Interviewer: The target is a SnoaL-like domain-containing protein from Betaproteobacteria.

Target sequence: MNPHQSAVAELVQFYQQLSPASLAQLGRHYAPDARFKDPFHEVQGVPAIEAIFRHMFARLQQPRFVVTECVVQGDQAFLLWDFEFRFASRGRSASAPAVQTIRGCSHLRLDSAGRVLLHRDYWDAAEELYAKLPVLGGFMRWLQRRSAA

Starting minibinder: MTEEEEREERLSESFEFFRPHIVRMVRKVARDGSDEDRAELARRLERGQRLDSEAARAIFADLADVFEAEIRRLQ

The two are predicted to dock like this:
């Protein structure tokens, strides 16, 4: 059995049960100097990572991660997930906002204590968001390429 | 609500959620991009303000304001 299997199982439960209250426990799962990267962020340190998750809870209704696959090999884990949420309503409509889904993958590397050292989320912003808005999508893809250079 | 009105609302909501990141990218091209990249950004922002979608026009007007403010700060 991989010695990190138990730590990754705990991480999966932590992500699936994530709430504003449970973010206080982030330091139990992440090394103090852990690095996090996704399509929009690249940060280091538990306080900065916590801020990303707090922004998510501040801007979205009912955000939740559903982990659908988990592969552990050595000190690495790969999690496939669906991220489900609703945008906060900005309109005058009484209707609840529709559920949105972003599909993605987390690549995690663990230290010897089973804490996350590196966390990179991969999801295709063009496919999951920008391509549904053809004119805006072309602009967003161009902008992302030019701002990265 | 019509399908078109729903689409307009989703566009506005998506933009609002991602606005801080989009603005950061616009500012980076304004500060660090080539003269060609800045000119192309300006052209795309102008074209976007002429789209048939009210939500899209508002988005590109917002980003054009951000771009122009950043250019002024560099002078």
């Amino acid at each position: 059995m991989n010695p990190h299997q138990s730590a990754v199982a705990e991480l999966v439960q932590f992500y699936q049960q994530l709430s504003p209250a449970s973010l206080a426990q982030l330091g139990r799962h992440y090394a103090p100097d852990a690095r996090f990267k996704d399509p929009f962020h690249e940060v280091q340190g538990v306080p900065a990572i916590e801020a990303i998750f707090r922004h998510m809870f501040a801007r979205l209704q009912q955000p939740r991660f559903v982990v659908t696959e988990c592969v552990v090999q050595g000190d690495q884990a790969f999690l496939l997930w669906d991220f489900e949420f609703r945008f906060a309503s900005r309109g005058r409509s009484a209707s609840a906002p529709a559920v949105q889904t972003i599909r993605g993958c987390s690549h995690l590397r663990l230290d010897s204590a089973g804490r996350v050292l590196l966390h990179r989320d991969y999801w295709d912003a063009a496919e999951e968001l920008y391509a549904k808005l053809p004119v805006l999508g072309g602009f967003m893809r161009w902008l992302q390429r030019r701002s990265a250079a | 609500m019509t399908e078109e009105e729903e689409r307009e609302e989703r566009l506005s909501e998506s933009f609002e959620f991602f606005r801080p990141h989009i603005v950061r990218m616009v500012r980076k091209v304004a500060r660090d991009g080539s003269d060609e990249d800045r000119a192309e950004l300006a052209r795309r922002l102008e074209r976007g303000q002429r789209l048939d979608s009210e939500a899209a026009r508002a988005i590109f007007a917002d980003l054009a304001d951000v771009f122009e403010a950043e250019i002024r700060r560099l002078q």

Designer: All structures and binding effects here are predicted by computer, not measured.

Interviewer: Does E9A+R10I+E13G bind more tightly or more loosely than the starting design?

Designer: More tightly, by prediction, so it becomes the parent. Binder Ile10 rests against target Phe87, whereas Arg10 had no lasting contact, and Gly13 only grazes that ring. Binder Glu16 gains a salt bridge to target Arg90, and binder Phe17 reaches target His55 and Met56. Nonpolar company may suit Phe87, but no substitution is isolated.

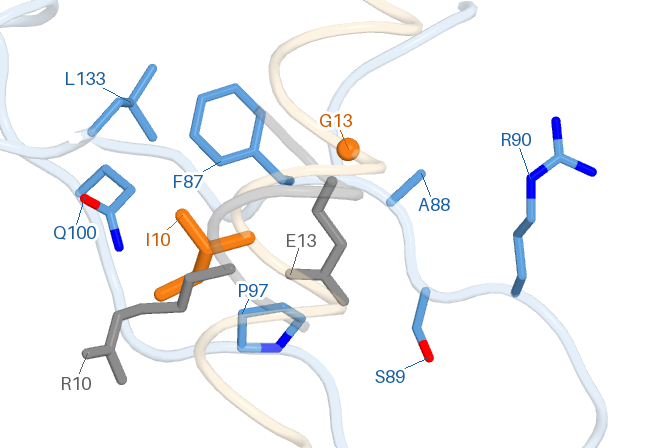
E13G and R10I near target Phe87 and Ala88, with old side chains gray, new ones orange and target residues blue. In every panel, a dashed line is a polar contact in that particular model; a bond that most other predictions lack is treated as absent in the text.

Interviewer: True or false: I10T+F18W weakens binding.

Designer: True, it is predicted to weaken. Binder Trp18 keeps target Phe40 and Leu129 and adds Ile102 and Trp123, while binder Thr10 still meets target Phe87. Polar threonine may cover that ring less well, though either substitution could be responsible.

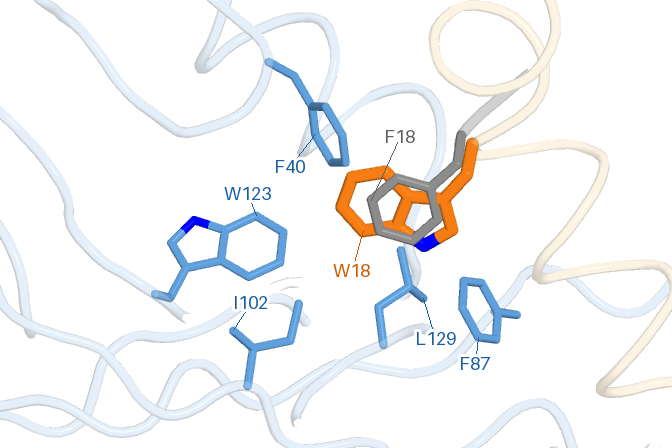
F18W among target Phe40, Ile102, Trp123 and Leu129.

Interviewer: How does S14I+F17Y rank against the parent?

Designer: About level in the predictions, so the parent stays. Binder Ile14 extends beyond target Phe87 to Leu129 and Leu133. However, the binder loses position 17's backbone hydrogen bond to target His55 and position 10's contact with Phe87. Gains and losses may cancel.

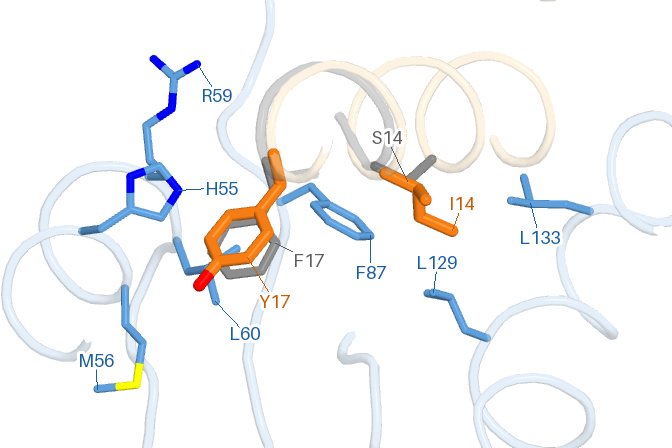
F17Y and S14I beside target His55, Arg59, Phe87 and Leu129.

Interviewer: Is S14I+E16Y+R44F harmful or helpful?

Designer: Harmful, the prediction says. Binder Ile14 gains the same contacts again, and Phe44, like the arginine, lies against target Phe139 and Trp142. But binder Tyr16 cannot form the salt bridge to target Arg90, a plausible cost, and binder Ile59 leaves target Leu136.

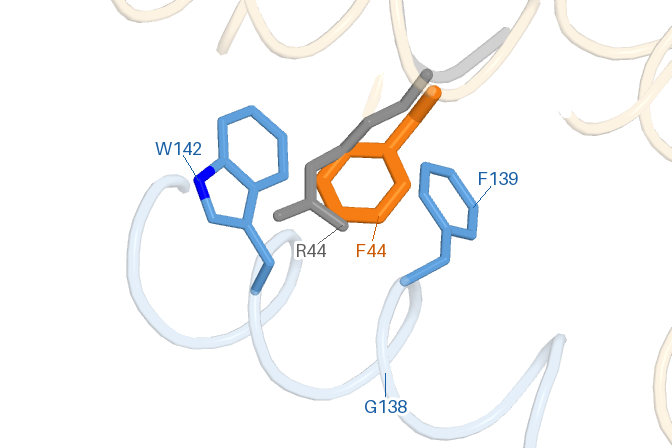
R44F beside target Phe139 and Trp142.

Interviewer: Does G13N+S14M+E40K bind more tightly or more loosely?

Designer: More loosely, as modelled. Binder Met14 adds target Leu133, and binder Lys40 keeps target Trp142. Yet the bonds to target Arg90 and His55 disappear, along with the Met56 contact, suggesting that the larger side chains at 13 and 14 disturb the binder's first helix.

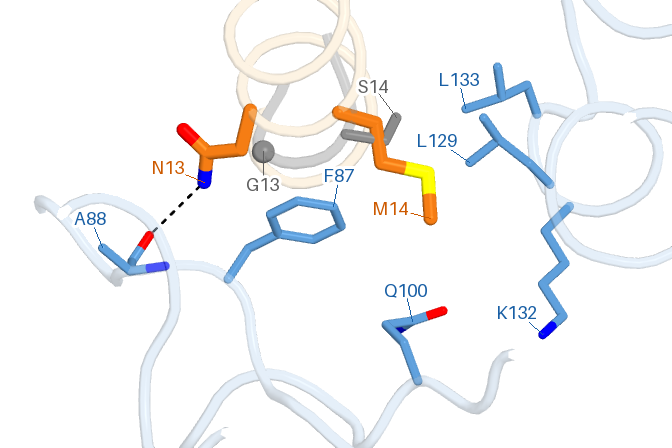
S14M and G13N near target Phe87, Ala88 and Leu133.

Interviewer: True or false: F18K+R44K makes a weaker binder.

Designer: True, far weaker by prediction, and no reliable bound arrangement emerges. In the parent, Phe18 sits against target Phe40 and Leu129. A charge in that hydrophobic spot is probably costly, although R44K may contribute.

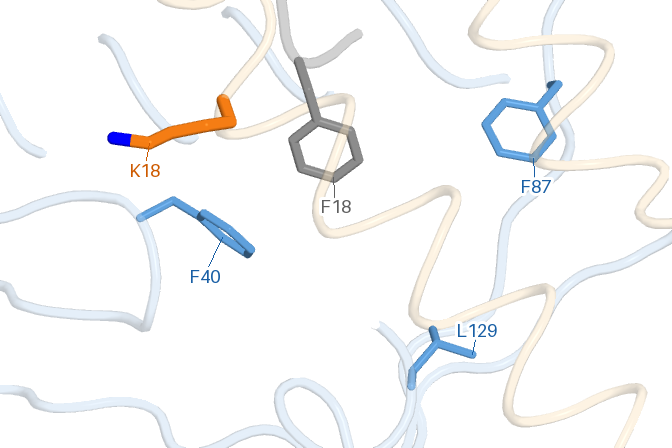
F18K with target Phe40, Phe87 and Leu129.

Interviewer: Where does G13Y+H21Q rank?

Designer: Below the parent in predicted binding. Binder Tyr13 gains packing and a hydrogen bond to the backbone of target Arg90. Binder Gln21 loses the histidine's hydrogen bonds to target Phe40 and His41. This candidate alone cannot tell us which substitution is to blame.

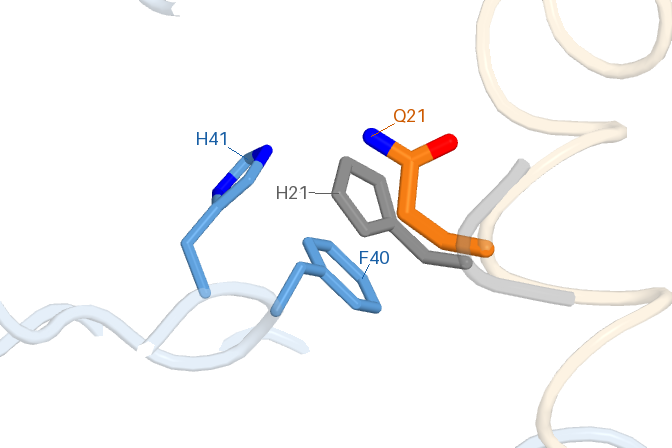
H21Q beside target Phe40 and His41.

Interviewer: Does E6K+L45Y+L63R help or harm?

Designer: It is predicted to harm greatly, leaving the binder's placement uncertain. The parent's Leu45 and Leu63 both touch target Phe139, and its Glu6 hydrogen-bonds to the backbone of target Ala98. Polar and charged groups around Phe139 plausibly spoil a hydrophobic cluster.

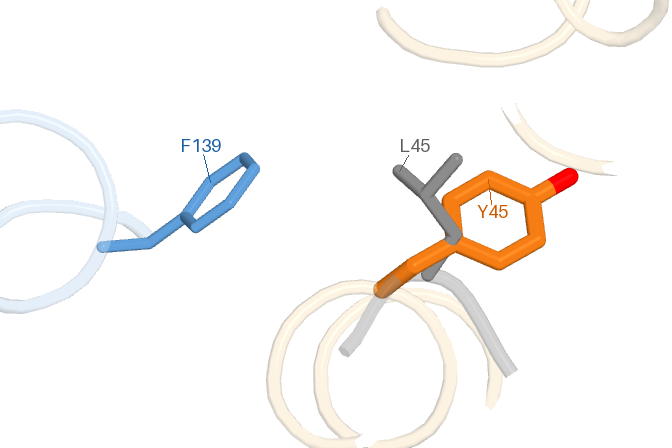
L45Y beside target Phe139.

Interviewer: Is S14I+F17Y+F18W tighter or looser than the parent?

Designer: Tighter, as computed, and it is the new parent. Binder Trp18 adds target Phe87 and Ile102, while binder Ile14 adds target Leu129 and Leu133. Since S14I+F17Y was level, tryptophan makes the difference here, perhaps by filling the hydrophobic site better. It fared worse alongside I10T, so context matters.

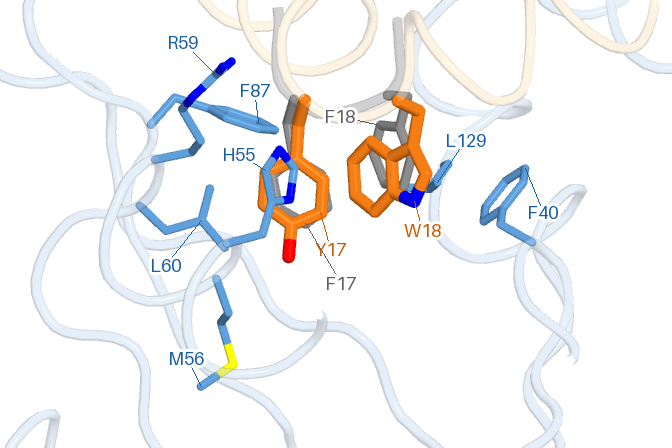
F17Y and F18W among target Phe40, His55, Phe87 and Leu129.

Interviewer: True or false: F15H+H21Q weakens binding.

Designer: False, predicted binding becomes far stronger, and this candidate becomes the parent. Binder His15, like the phenylalanine, has no stable target contact, and Gln21 touches target Phe40 and His41 without the former hydrogen bonds. Binder Arg7, Ile14 and Ile22 gain target Lys132, Tyr130 and Phe40 respectively, while some leucine contacts lapse. The helix may settle better, but the substituted residues' own contacts don't explain the gain.

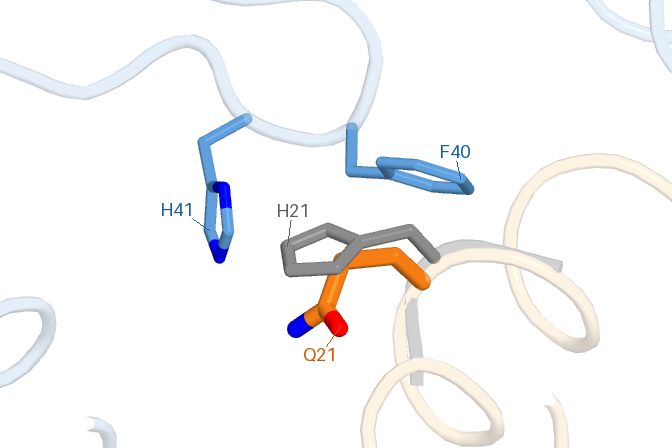
H21Q with target Phe40 and His41.

Interviewer: How should L11M+I14W+A56M be ranked?

Designer: Far below the parent by prediction, with no trustworthy complex. The parent's Ile14 fits among target Phe87, Leu129 and Tyr130. Tryptophan may be too bulky there, though the methionines could also crowd target Leu133.

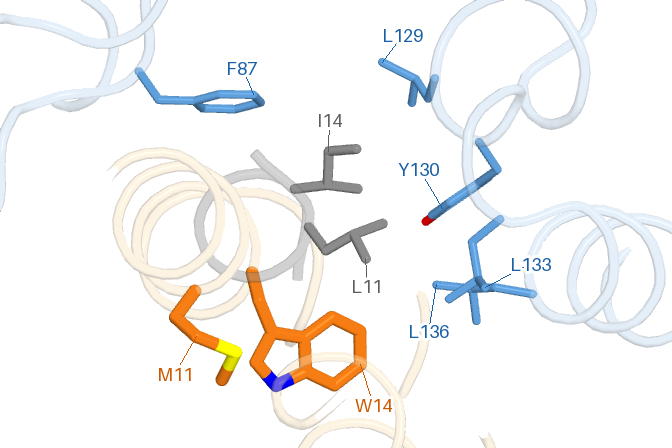
I14W and L11M laid onto the parent's pose, near target Phe87, Leu129, Tyr130 and Leu133.

Interviewer: Is M1L+E40D+A56L harmful or helpful?

Designer: Very harmful, as modelled. Binder Asp40 gains a hydrogen bond to target Trp142, and binder Leu56 meets target Val135. But binder Arg7, Ile14 and Gln21 lose target Lys132, Tyr130 and His41, which may matter more than the additions.

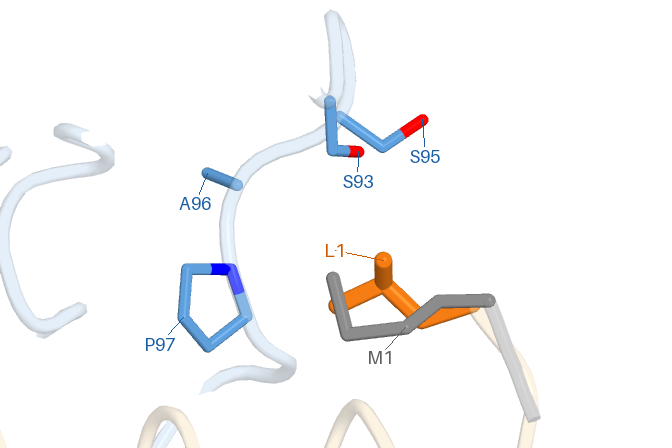
M1L near target Ser93, Ser95, Ala96 and Pro97.

Interviewer: Does R7F+L51N+A56R tighten or loosen binding?

Designer: It loosens predicted binding greatly. Binder Phe7 keeps target Lys132 and adds Leu133, but the binder's loop residue Asn51 merely brushes target Val135, which leucine covered. With binder Arg56 also nearby, that hydrophobic spot probably gets unsuitable polar neighbours.

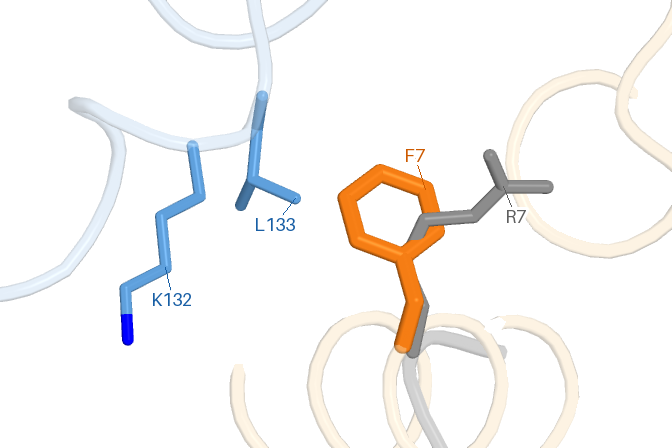
R7F beside target Lys132 and Leu133.

Interviewer: True or false: E16Y+V26W+D37W weakens binding.

Designer: True, and the computed loss is large. Binder Glu16 and Asp37 formed salt bridges with target Arg90 and Arg146, and both vanish. Binder position 26 trades target Leu143 for Leu136, Phe139 and Met140, and the binder shifts, perhaps to accommodate the bulk.

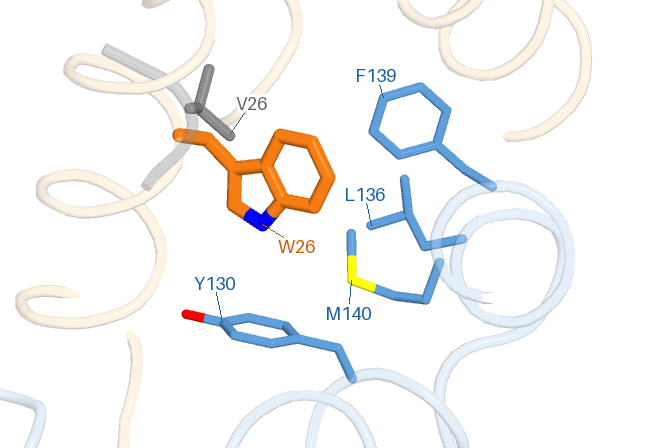
V26W near target Leu136, Phe139 and Met140, with the parent laid onto the new pose.

Interviewer: Where does I14L+D37L+F60M stand?

Designer: Far below the parent in the predictions. Binder Leu14 swaps target Tyr130 for Leu133, and binder Leu37 touches target Arg146 but cannot pair with its charge. Binder Met60 keeps the phenylalanine's partners, so the first two substitutions seem likelier causes.

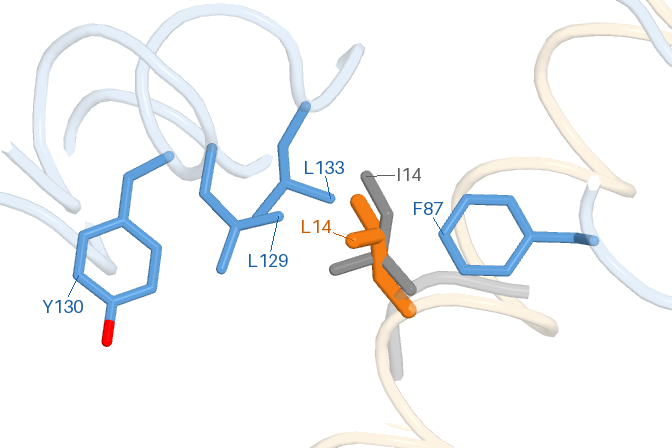
I14L among target Phe87, Leu129, Tyr130 and Leu133.

Interviewer: Does E16Q+L45M harm or help?

Designer: It is expected to harm. Binder Gln16 exchanges the salt bridge to target Arg90 for a backbone hydrogen bond with Arg59, while binder Met45 keeps target Phe139. The missing charge may explain it, as may binder Ile14 leaving target Leu129 and Tyr130.

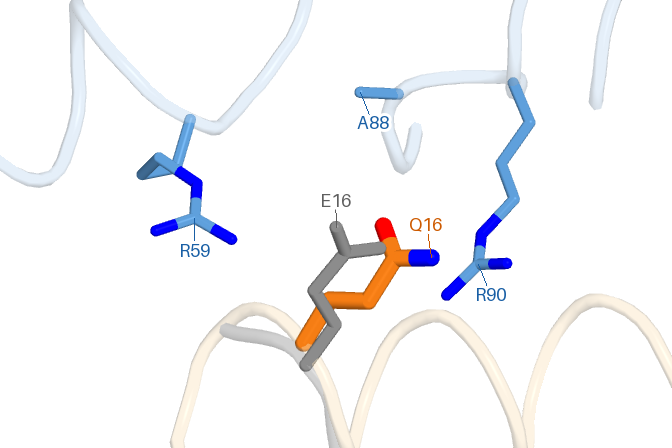
E16Q near target Arg59 and Arg90.

Interviewer: Does W18F+M25F+L63K bind more tightly or more loosely?

Designer: Far more loosely, by prediction, and the binder moves. Its Phe25 keeps the methionine's partners, but Phe18 no longer reaches target Phe87 or Ile102, and binder Lys63 abandons target Phe139. Lost hydrophobic coverage at both sites probably contributes.

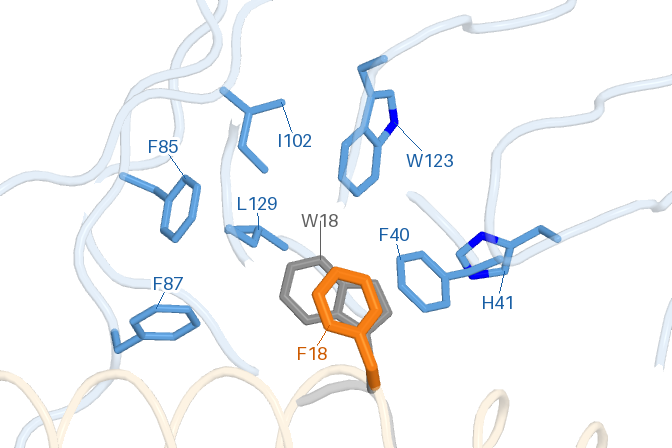
W18F among target Phe40, Phe87, Ile102 and Leu129.

Interviewer: True or false: Y17F+Q21Y+L51A makes a weaker binder.

Designer: True, much weaker as modelled. Binder Phe17 and Tyr21 gain hydrogen bonds to target His55 and His41, the former through the backbone. But binder Ala51 loses target Val135, again suggesting that leucine's reach matters in this loop.

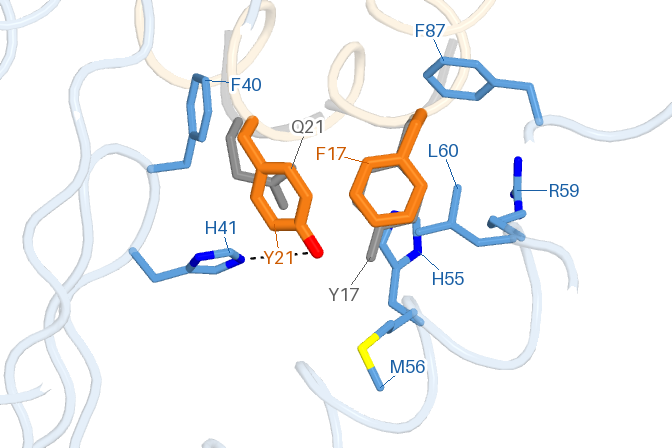
Y17F and Q21Y beside target Phe40, His41, His55 and Arg59.

Interviewer: How does W18F+A56D+L63H rank?

Designer: Far below the parent in predicted binding. Binder Phe18 gains target Met140 but again gives up Phe87 and Ile102. Binder His63 loses target Phe139, and binder Asp56 finds no lasting partner. The same hydrophobic sites are implicated, though their effects cannot be separated.

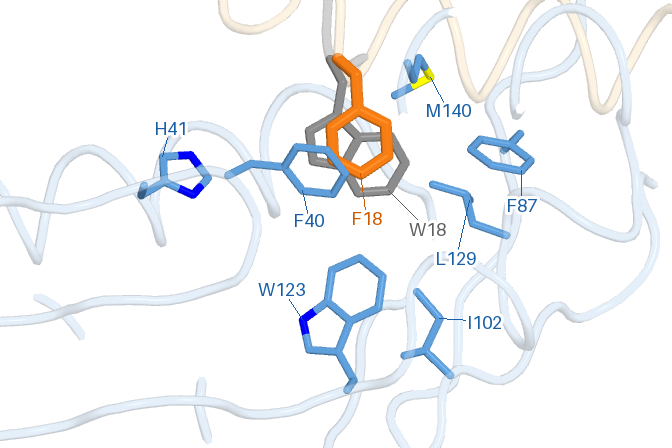
W18F near target Phe40, Phe87, Ile102 and Met140.

Interviewer: Which design comes out best?

Designer: The one carrying E9A+R10I+E13G+S14I+F15H+F17Y+F18W+H21Q. It is predicted to bind far better than the starting design, with a confidently modelled interface.

Final sequence: MTEEEEREAILSGIHEYWRPQIVRMVRKVARDGSDEDRAELARRLERGQRLDSEAARAIFADLADVFEAEIRRLQ

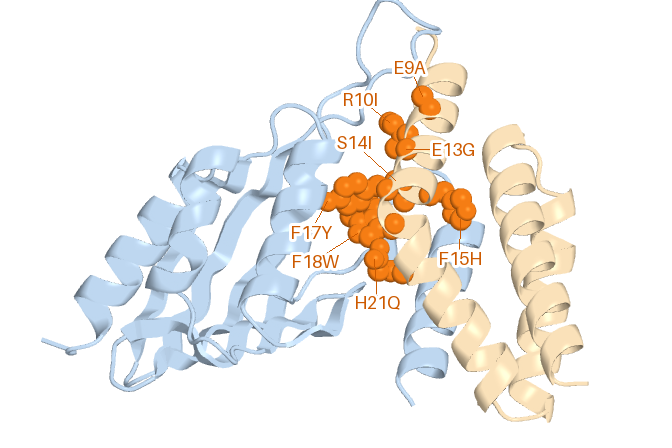
The final complex, with the target pale blue, the binder pale orange and side chains that differ from the start as orange spheres.

Interviewer: What does this target want from a binder?

Designer: The predictions favor a fitted hydrophobic face on the first helix: Ile14 against target Phe87, Leu129 and Tyr130, and beside it Trp18 against target Phe40, Phe87, Ile102 and Leu129. An aromatic at binder position 17 covers target His55, Met56, Arg59 and Leu60. Binder His15 and Gln21 are favored as a pair.

They also favor keeping binder Leu45, Phe60 and Leu63 around target Phe139, and binder Leu51 on target Val135. Acidic side chains at binder positions 16 and 37 complement target Arg90 and Arg146.

They disfavor a charge at binder position 18, polar residues at 63, small or polar ones at 51, and extra bulk at 13, 26 or 56, or beyond isoleucine at 14. Those warnings are inferences from combined substitutions. Added contacts alone are a poor guide, since many candidates gain some and still lose predicted affinity.